The target is hypoxanthine phosphoribosyltransferase from Bacteroidota.

Target sequence: MIKIKDKEFVPFISAEEIDIRLKALGAQISKDFKNDNPIIIGVLNGAFMFLSDLAKYLDIPTEISFMKVASYVGTDSKGEVTDLIGLESDLLNRRVIVVEDIIDTGLSMTHLLKTINTKNPKSVSVATLLYKPDALRYNVEVDYIGFEIENKFVVGYGLDYDGQGRNIPSIYQLK

Starting nanobody, numbered sequentially rather than by an antibody scheme: QVQLQESGGGLVQAGGSLRLSCAASGNLSSFDVMGWYRQAPGKEREFVAAITSYGSTKYADSVKGRFTISRDNAKNTVYLQMNSLKPEDTAVYYCASYPRRYWGQGTQVTVSS

All structures and changes in binding described here are computed predictions, not measurements.

Q: Round 1 makes the nanobody replacements K58->H and R100->V. In CDR2, K58 lies against target E16 and I20 and forms a salt bridge with target D19. In CDR3, R100 pairs with target E148. How does binding respond?

A: Predicted affinity rises sharply, and this becomes the parent sequence, the basis for further replacements. H58 rests against target K23, V100 still touches target E148, and binder F47 gains a hydrogen bond to the backbone of target E16. Both salt bridges are evidently dispensable, perhaps because exposed ion pairs compete with water.

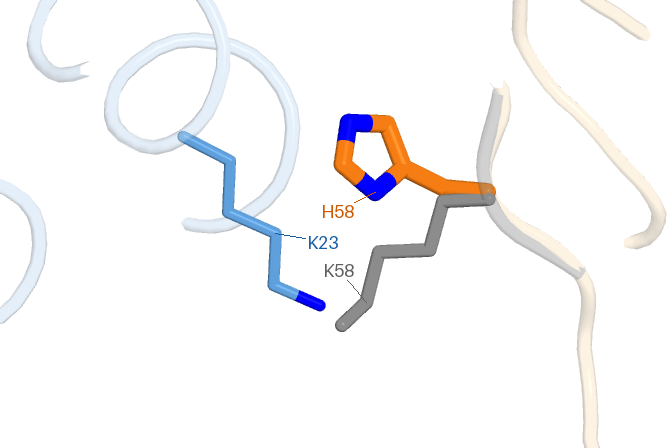
K58->H beside target K23, with the old binder laid onto the new pose; close-ups show old side chains gray, new ones orange and target residues blue. Only one of the repeated predictions is pictured each time, with dashes for its possible hydrogen bonds; only those that persist from model to model count as bonds in the text.

Q: Round 2 tries H58->N and Y98->T. H58 touches target K23, while Y98 in CDR3 hydrogen-bonds to target E17 and contacts R21 and F147. What follows?

A: The pair is predicted to be advantageous and is carried forward. N58 hydrogen-bonds to the backbone of target E16 and touches I20, while T98 keeps target R21 and F147. The pose shifts, bringing binder F31 onto the target helix around R21 and Q28. Smaller side chains may permit this seating, though neither replacement is tested alone.

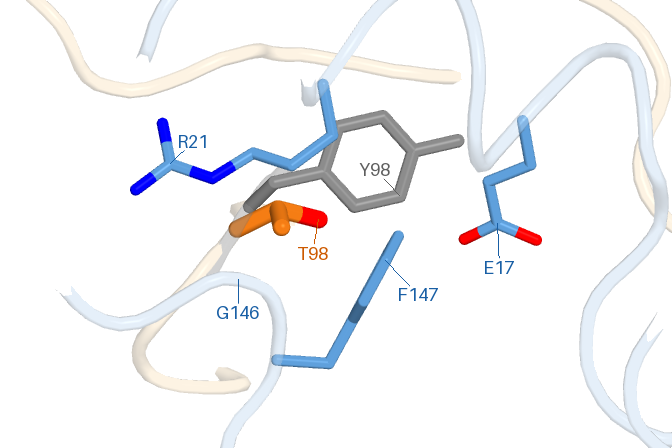
Y98->T with target E17, R21, G146 and F147.

Q: Round 3 combines F31->D, N58->L and P99->H. F31 in CDR1 covers target A27, Q28 and K31 and hydrogen-bonds through the backbone to R21. N58 bonds to target E16. P99 in CDR3 touches target R21 and I145 and shares a backbone hydrogen bond with E148. How does the variant fare?

A: It is predicted to be very damaging, and no reliable complex emerges. An aromatic surface, a hydrogen-bonding amide and a rigid proline disappear together, so any could be responsible.

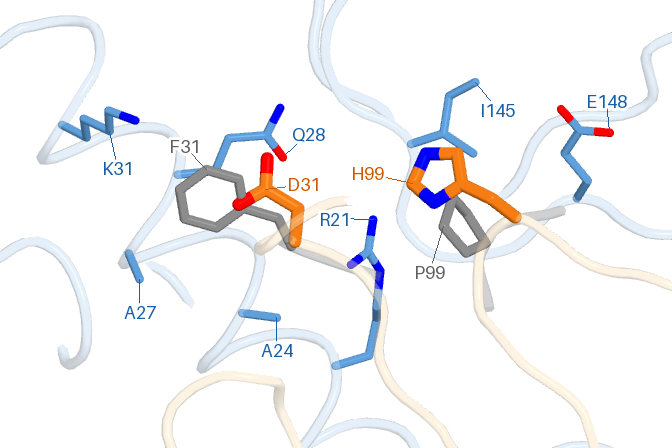
F31->D and P99->H laid onto the earlier pose, near target R21, A27, Q28, I145 and E148.

Q: Round 4 introduces A50->V and S56->R in CDR2. A50 sits against target I20, which S56 only grazes. What is the effect?

A: Predicted binding is much weaker, with no dependable pose. Valine may crowd target I20, or arginine may be repelled by target K23.

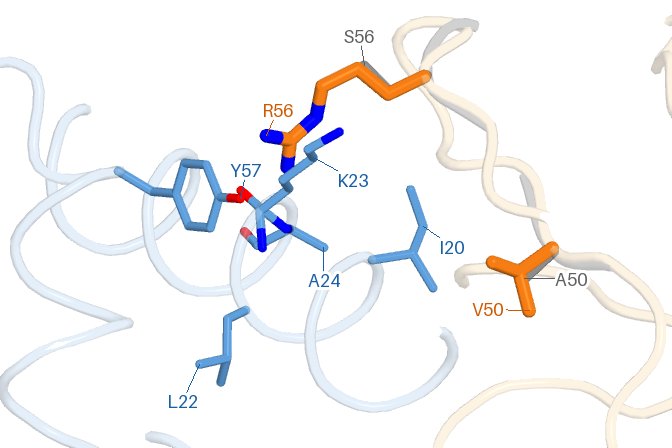
S56->R and A50->V laid onto the earlier pose, near target I20, K23 and A24.

Q: Round 5 makes F31->N, T57->W and R101->V. F31 covers target A27, Q28 and K31, T57 in CDR2 brushes target I20 and K23, and R101 in CDR3 forms a salt bridge with target E17. What happens?

A: The variant is far inferior by the score and cannot be placed with confidence. Losing the ring or the salt bridge could explain this, as could the bulk of tryptophan.

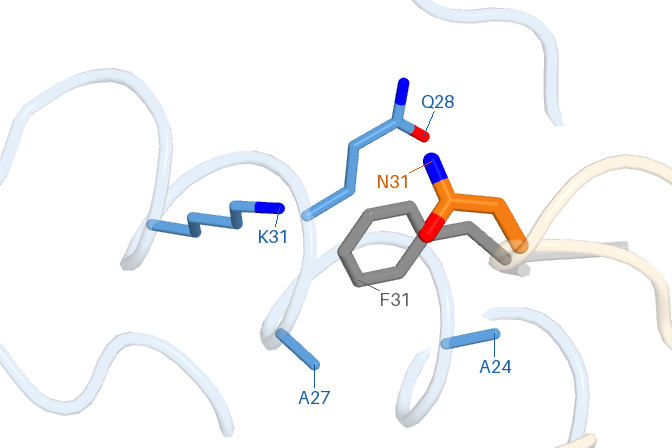
F31->N laid onto the earlier pose, with target A24, A27, Q28 and K31.

Q: Round 6 pairs F31->Y with Y59->W. F31 lies on target A27, Q28 and K31, and Y59 in CDR2 makes only marginal contact with target E16. Does binding change?

A: The pair is predicted to be tolerated, with little difference, and the parent sequence stays. Y31 keeps the backbone bond to target R21 and contact with A27 and Q28, though not K31. W59 remains peripheral. Either ring seems able to serve at position 31.

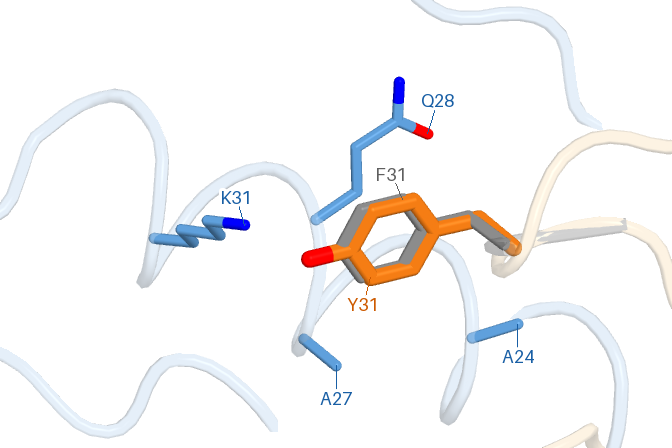
F31->Y with target A24, A27, Q28 and K31.

Q: Round 7 tests P99->D and R101->K. P99 lies against target R21 and I145 and bonds to the E148 backbone, while R101 pairs with target E17. What is the result?

A: Predicted affinity falls steeply, and the pose is uncertain. Aspartate may loosen the loop and puts a negative charge near target E148. Lysine stays positive but may lack arginine's reach.

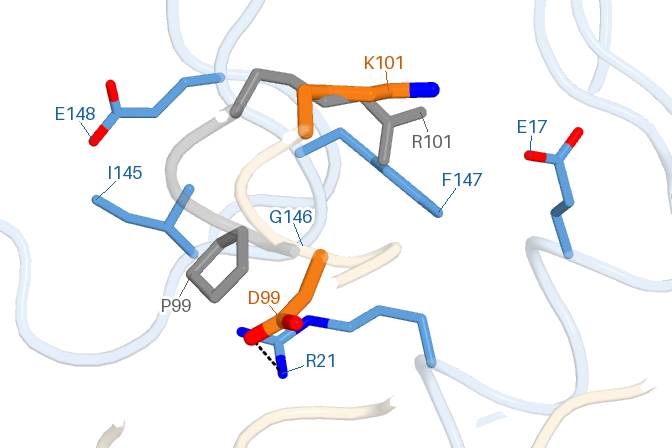
P99->D and R101->K with target E17, R21, I145 and E148.

Q: Round 8 makes D32->N and V33->N in CDR1. D32 now only skims target R21, whereas V33 rests on both I20 and R21. How do the amides fare?

A: They are predicted to impair binding severely, leaving no credible pose. A polar group probably suits target I20 less well than valine does, although the lost charge near R21 could also matter.

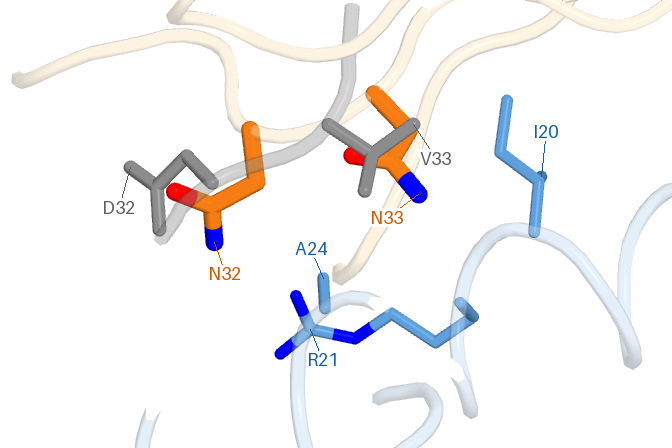
V33->N and D32->N with target I20, R21 and A24.

Q: Round 9 combines S29->D, F31->Y and S56->D. S29 in CDR1 has no lasting target contact, F31 covers target A27, Q28 and K31, and S56 grazes target I20. What do these replacements do?

A: They are predicted to improve binding, and all three enter the parent sequence. D56 now touches target K23, Y31 sits as in round 6, and D29 makes no steady contact. An acid beside the lysine is a plausible benefit, but no salt bridge is seen and its contribution is not isolated.

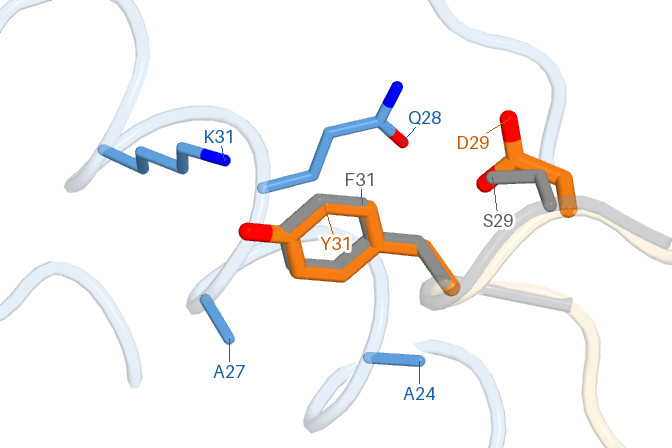
F31->Y and S29->D, with target A24, A27, Q28 and K31.

Q: Round 10 tries Y31->F and N58->D. Y31 lies on target A27 and Q28, and N58 bonds to the backbone of target E16 and touches I20. How does this compare?

A: Predicted binding is far weaker. D58 forms a salt bridge with target K23 but gives up E16 and I20, while F31 loses steady contact. Because phenylalanine worked earlier, suspicion falls on aspartate, which cannot donate asparagine's hydrogen bond and may be repelled by target E16.

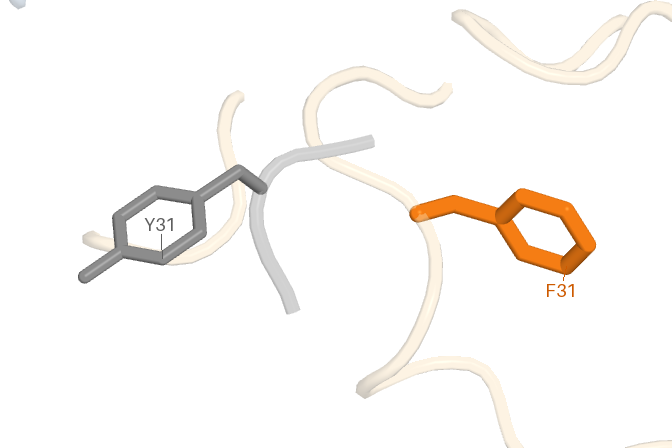
Y31->F with the old binder laid onto the new pose and no target residue close enough to draw.

Q: Round 11 makes Y31->F, D56->N and R101->M. Y31 contacts target A27 and Q28, D56 touches target K23, and R101 pairs with target E17. What is the outcome?

A: The set is predicted to be highly damaging. F31 sits on the helix and N56 still touches target K23, but M101 only brushes target F147 and E148. The lost salt bridge to E17 is a likely cause, possibly compounded by neutralizing position 56.

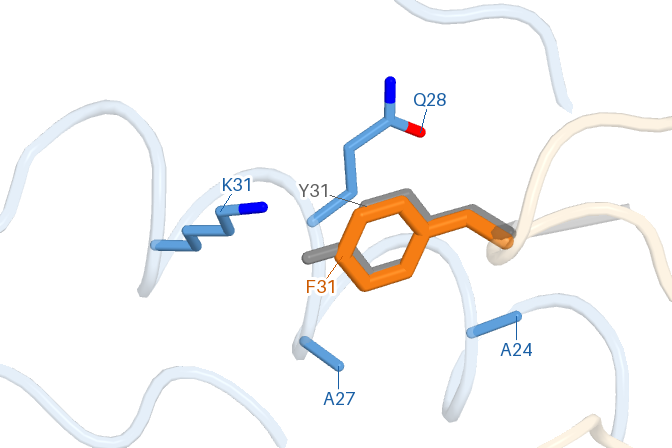
Y31->F with target A24, A27, Q28 and K31.

Q: Round 12 introduces D56->W, Y59->T and T98->P. D56 touches target K23, Y59 skims target E16, and T98 rests on target R21 and F147. Which way does binding move?

A: Predicted affinity falls. W56 reaches target I20 as well as K23, and P98 keeps threonine's contacts. However, target R21 loses its backbone bond with binder Y31 and its contact with binder P99. A second proline may reshape CDR3, or the acid at 56 may be missed.

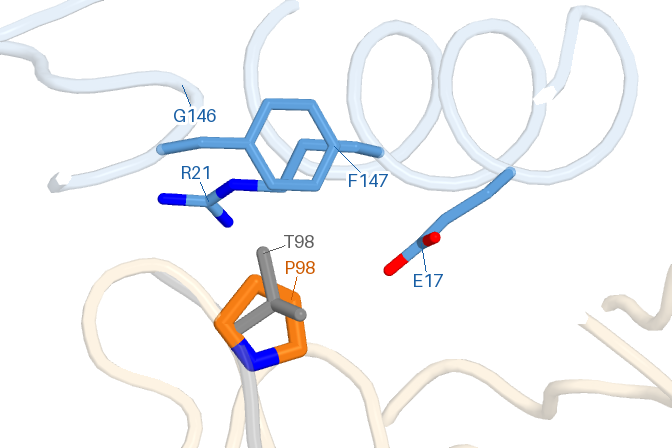
T98->P with target E17, R21, G146 and F147.

Q: Round 13 tests Y54->A and P99->S. Y54 in CDR2 just reaches target A27, while P99 contacts target R21, I145 and the E148 backbone. What follows?

A: This variant is far inferior by the score. A54 has no steady contact, S99 merely grazes target E148, and binder V100 loses that residue, despite new contacts elsewhere. Since Y54 was peripheral, a loosened CDR3 is the likelier explanation.

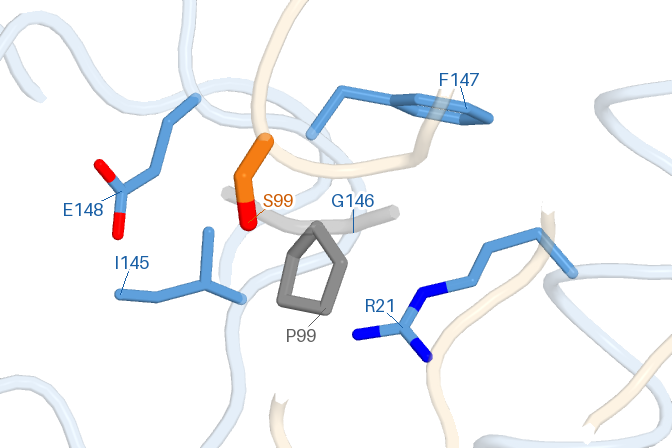
P99->S with target R21, I145, G146, F147 and E148.

Q: Round 14 combines Y31->F, D32->Y and P99->K. Y31 lies on target A27 and Q28, D32 skims target R21, and P99 touches target R21, I145 and E148. How does binding respond?

A: The replacements are predicted to impair it greatly. The pose shifts, F31 loses target A27, and Y32 stays marginal. K99 touches target E148 but lacks the backbone bond, again suggesting that proline's shape matters.

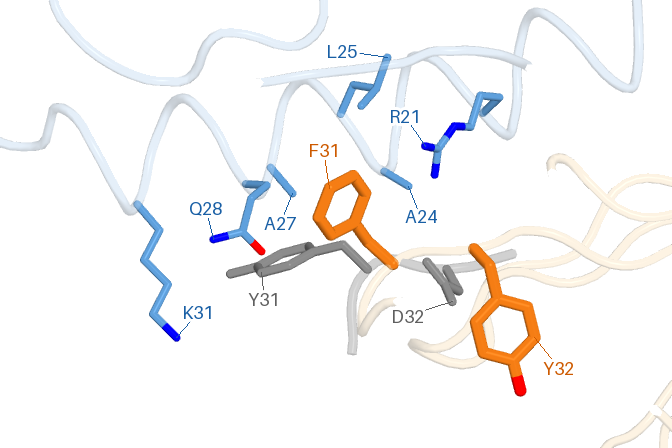
Y31->F and D32->Y with target R21, A24, A27 and Q28.

Q: Round 15 makes T52->V and V100->I. T52 in CDR2 sits against target I20, and V100 against target E148. What is the effect?

A: Predicted affinity drops sharply. V52 leaves target I20 and only brushes A24, binder D56 loses target K23, and I100 keeps target E148. Threonine's hydroxyl may help position CDR2, but the contacts do not fully explain so large a loss.

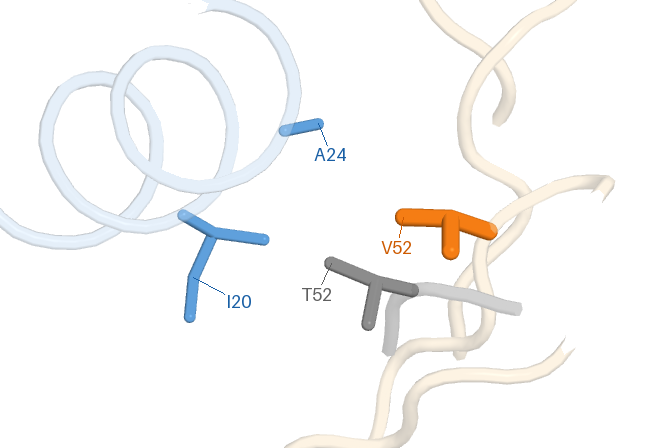
T52->V with target I20 and A24.

Q: Round 16 tries Y31->Q and T98->Y. Y31 bonds through the backbone to target R21 and covers A27 and Q28, while T98 touches target R21 and F147. What happens?

A: Predicted binding is much weaker. Y98 regains its hydrogen bond to target E17, but the pose shifts. Q31 has no steady contact, binder V33 leaves target I20 and R21, and binder Y37 loses its bond to E17. This partly reverses round 2, suggesting that a large residue at 98 seats the nanobody differently, though the lost ring at 31 may contribute.

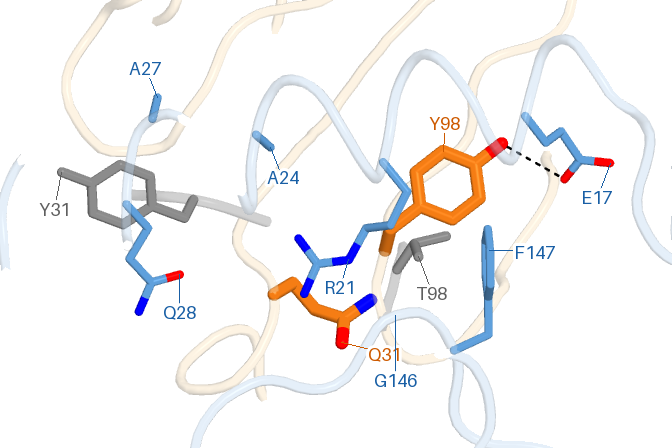
T98->Y and Y31->Q with target E17, R21, A27, Q28 and F147.

Q: Round 17 pairs Y31->E with T98->K. Y31 covers target A27 and Q28, and T98 lies against target R21 and F147. How do the charges fare?

A: They are predicted to be severely damaging, and no trustworthy pose is found. Glutamate lacks the ring's flat surface, and lysine may be repelled by target R21.

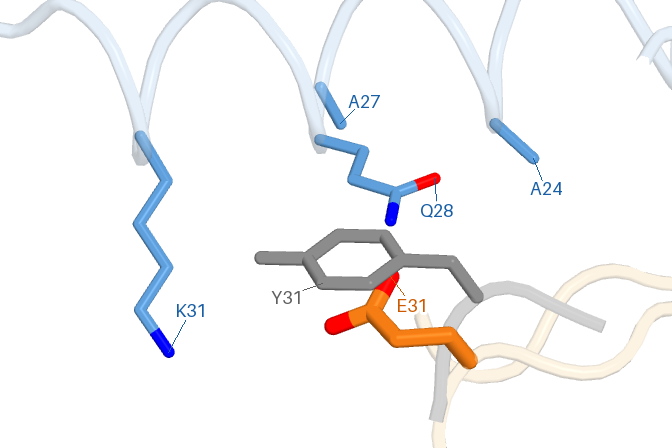
Y31->E laid onto the earlier pose, with target A24, A27, Q28 and K31.

The best design comes from round 9 and carries S29->D, F31->Y, S56->D, K58->N, Y98->T and R100->V. Its interface is modelled with confidence, and its predicted binding is far stronger than that of the starting nanobody.

Final sequence: QVQLQESGGGLVQAGGSLRLSCAASGNLDSYDVMGWYRQAPGKEREFVAAITSYGDTNYADSVKGRFTISRDNAKNTVYLQMNSLKPEDTAVYYCASTPVRYWGQGTQVTVSS

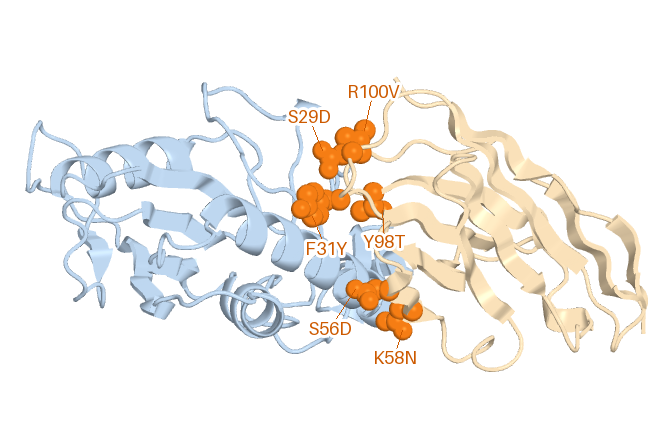
The final complex, with the target pale blue, the binder pale orange and side chains that differ from the start as orange spheres.

The predictions favor a binder that covers the target helix from E16 to Q28 and holds the I145 to E148 loop with CDR3. Since replacements always came in groups, each preference is an inference.

Along the helix, target E17 favors a salt bridge from binder R101 and a hydrogen bond from framework Y37. Target E16 takes a backbone hydrogen bond from the neutral amide of binder N58 and contact from framework F47. Target I20 suits the compact binder residues V33, A50 and T52. An aromatic ring at binder position 31 fits target A27 and Q28, and an acid at 56 appears to suit target K23. In CDR3, the favored arrangement is a small threonine at 98 against target R21 and F147, proline at 99 for the backbone bond to target E148, and valine at 100 beside it.

The predictions argue against replacing binder P99 or R101, removing the ring at 31, enlarging 98, or putting a charge at 58 or a polar group at 33. They also discourage adding a salt bridge or hydrogen bond at the cost of the overall fit along the helix.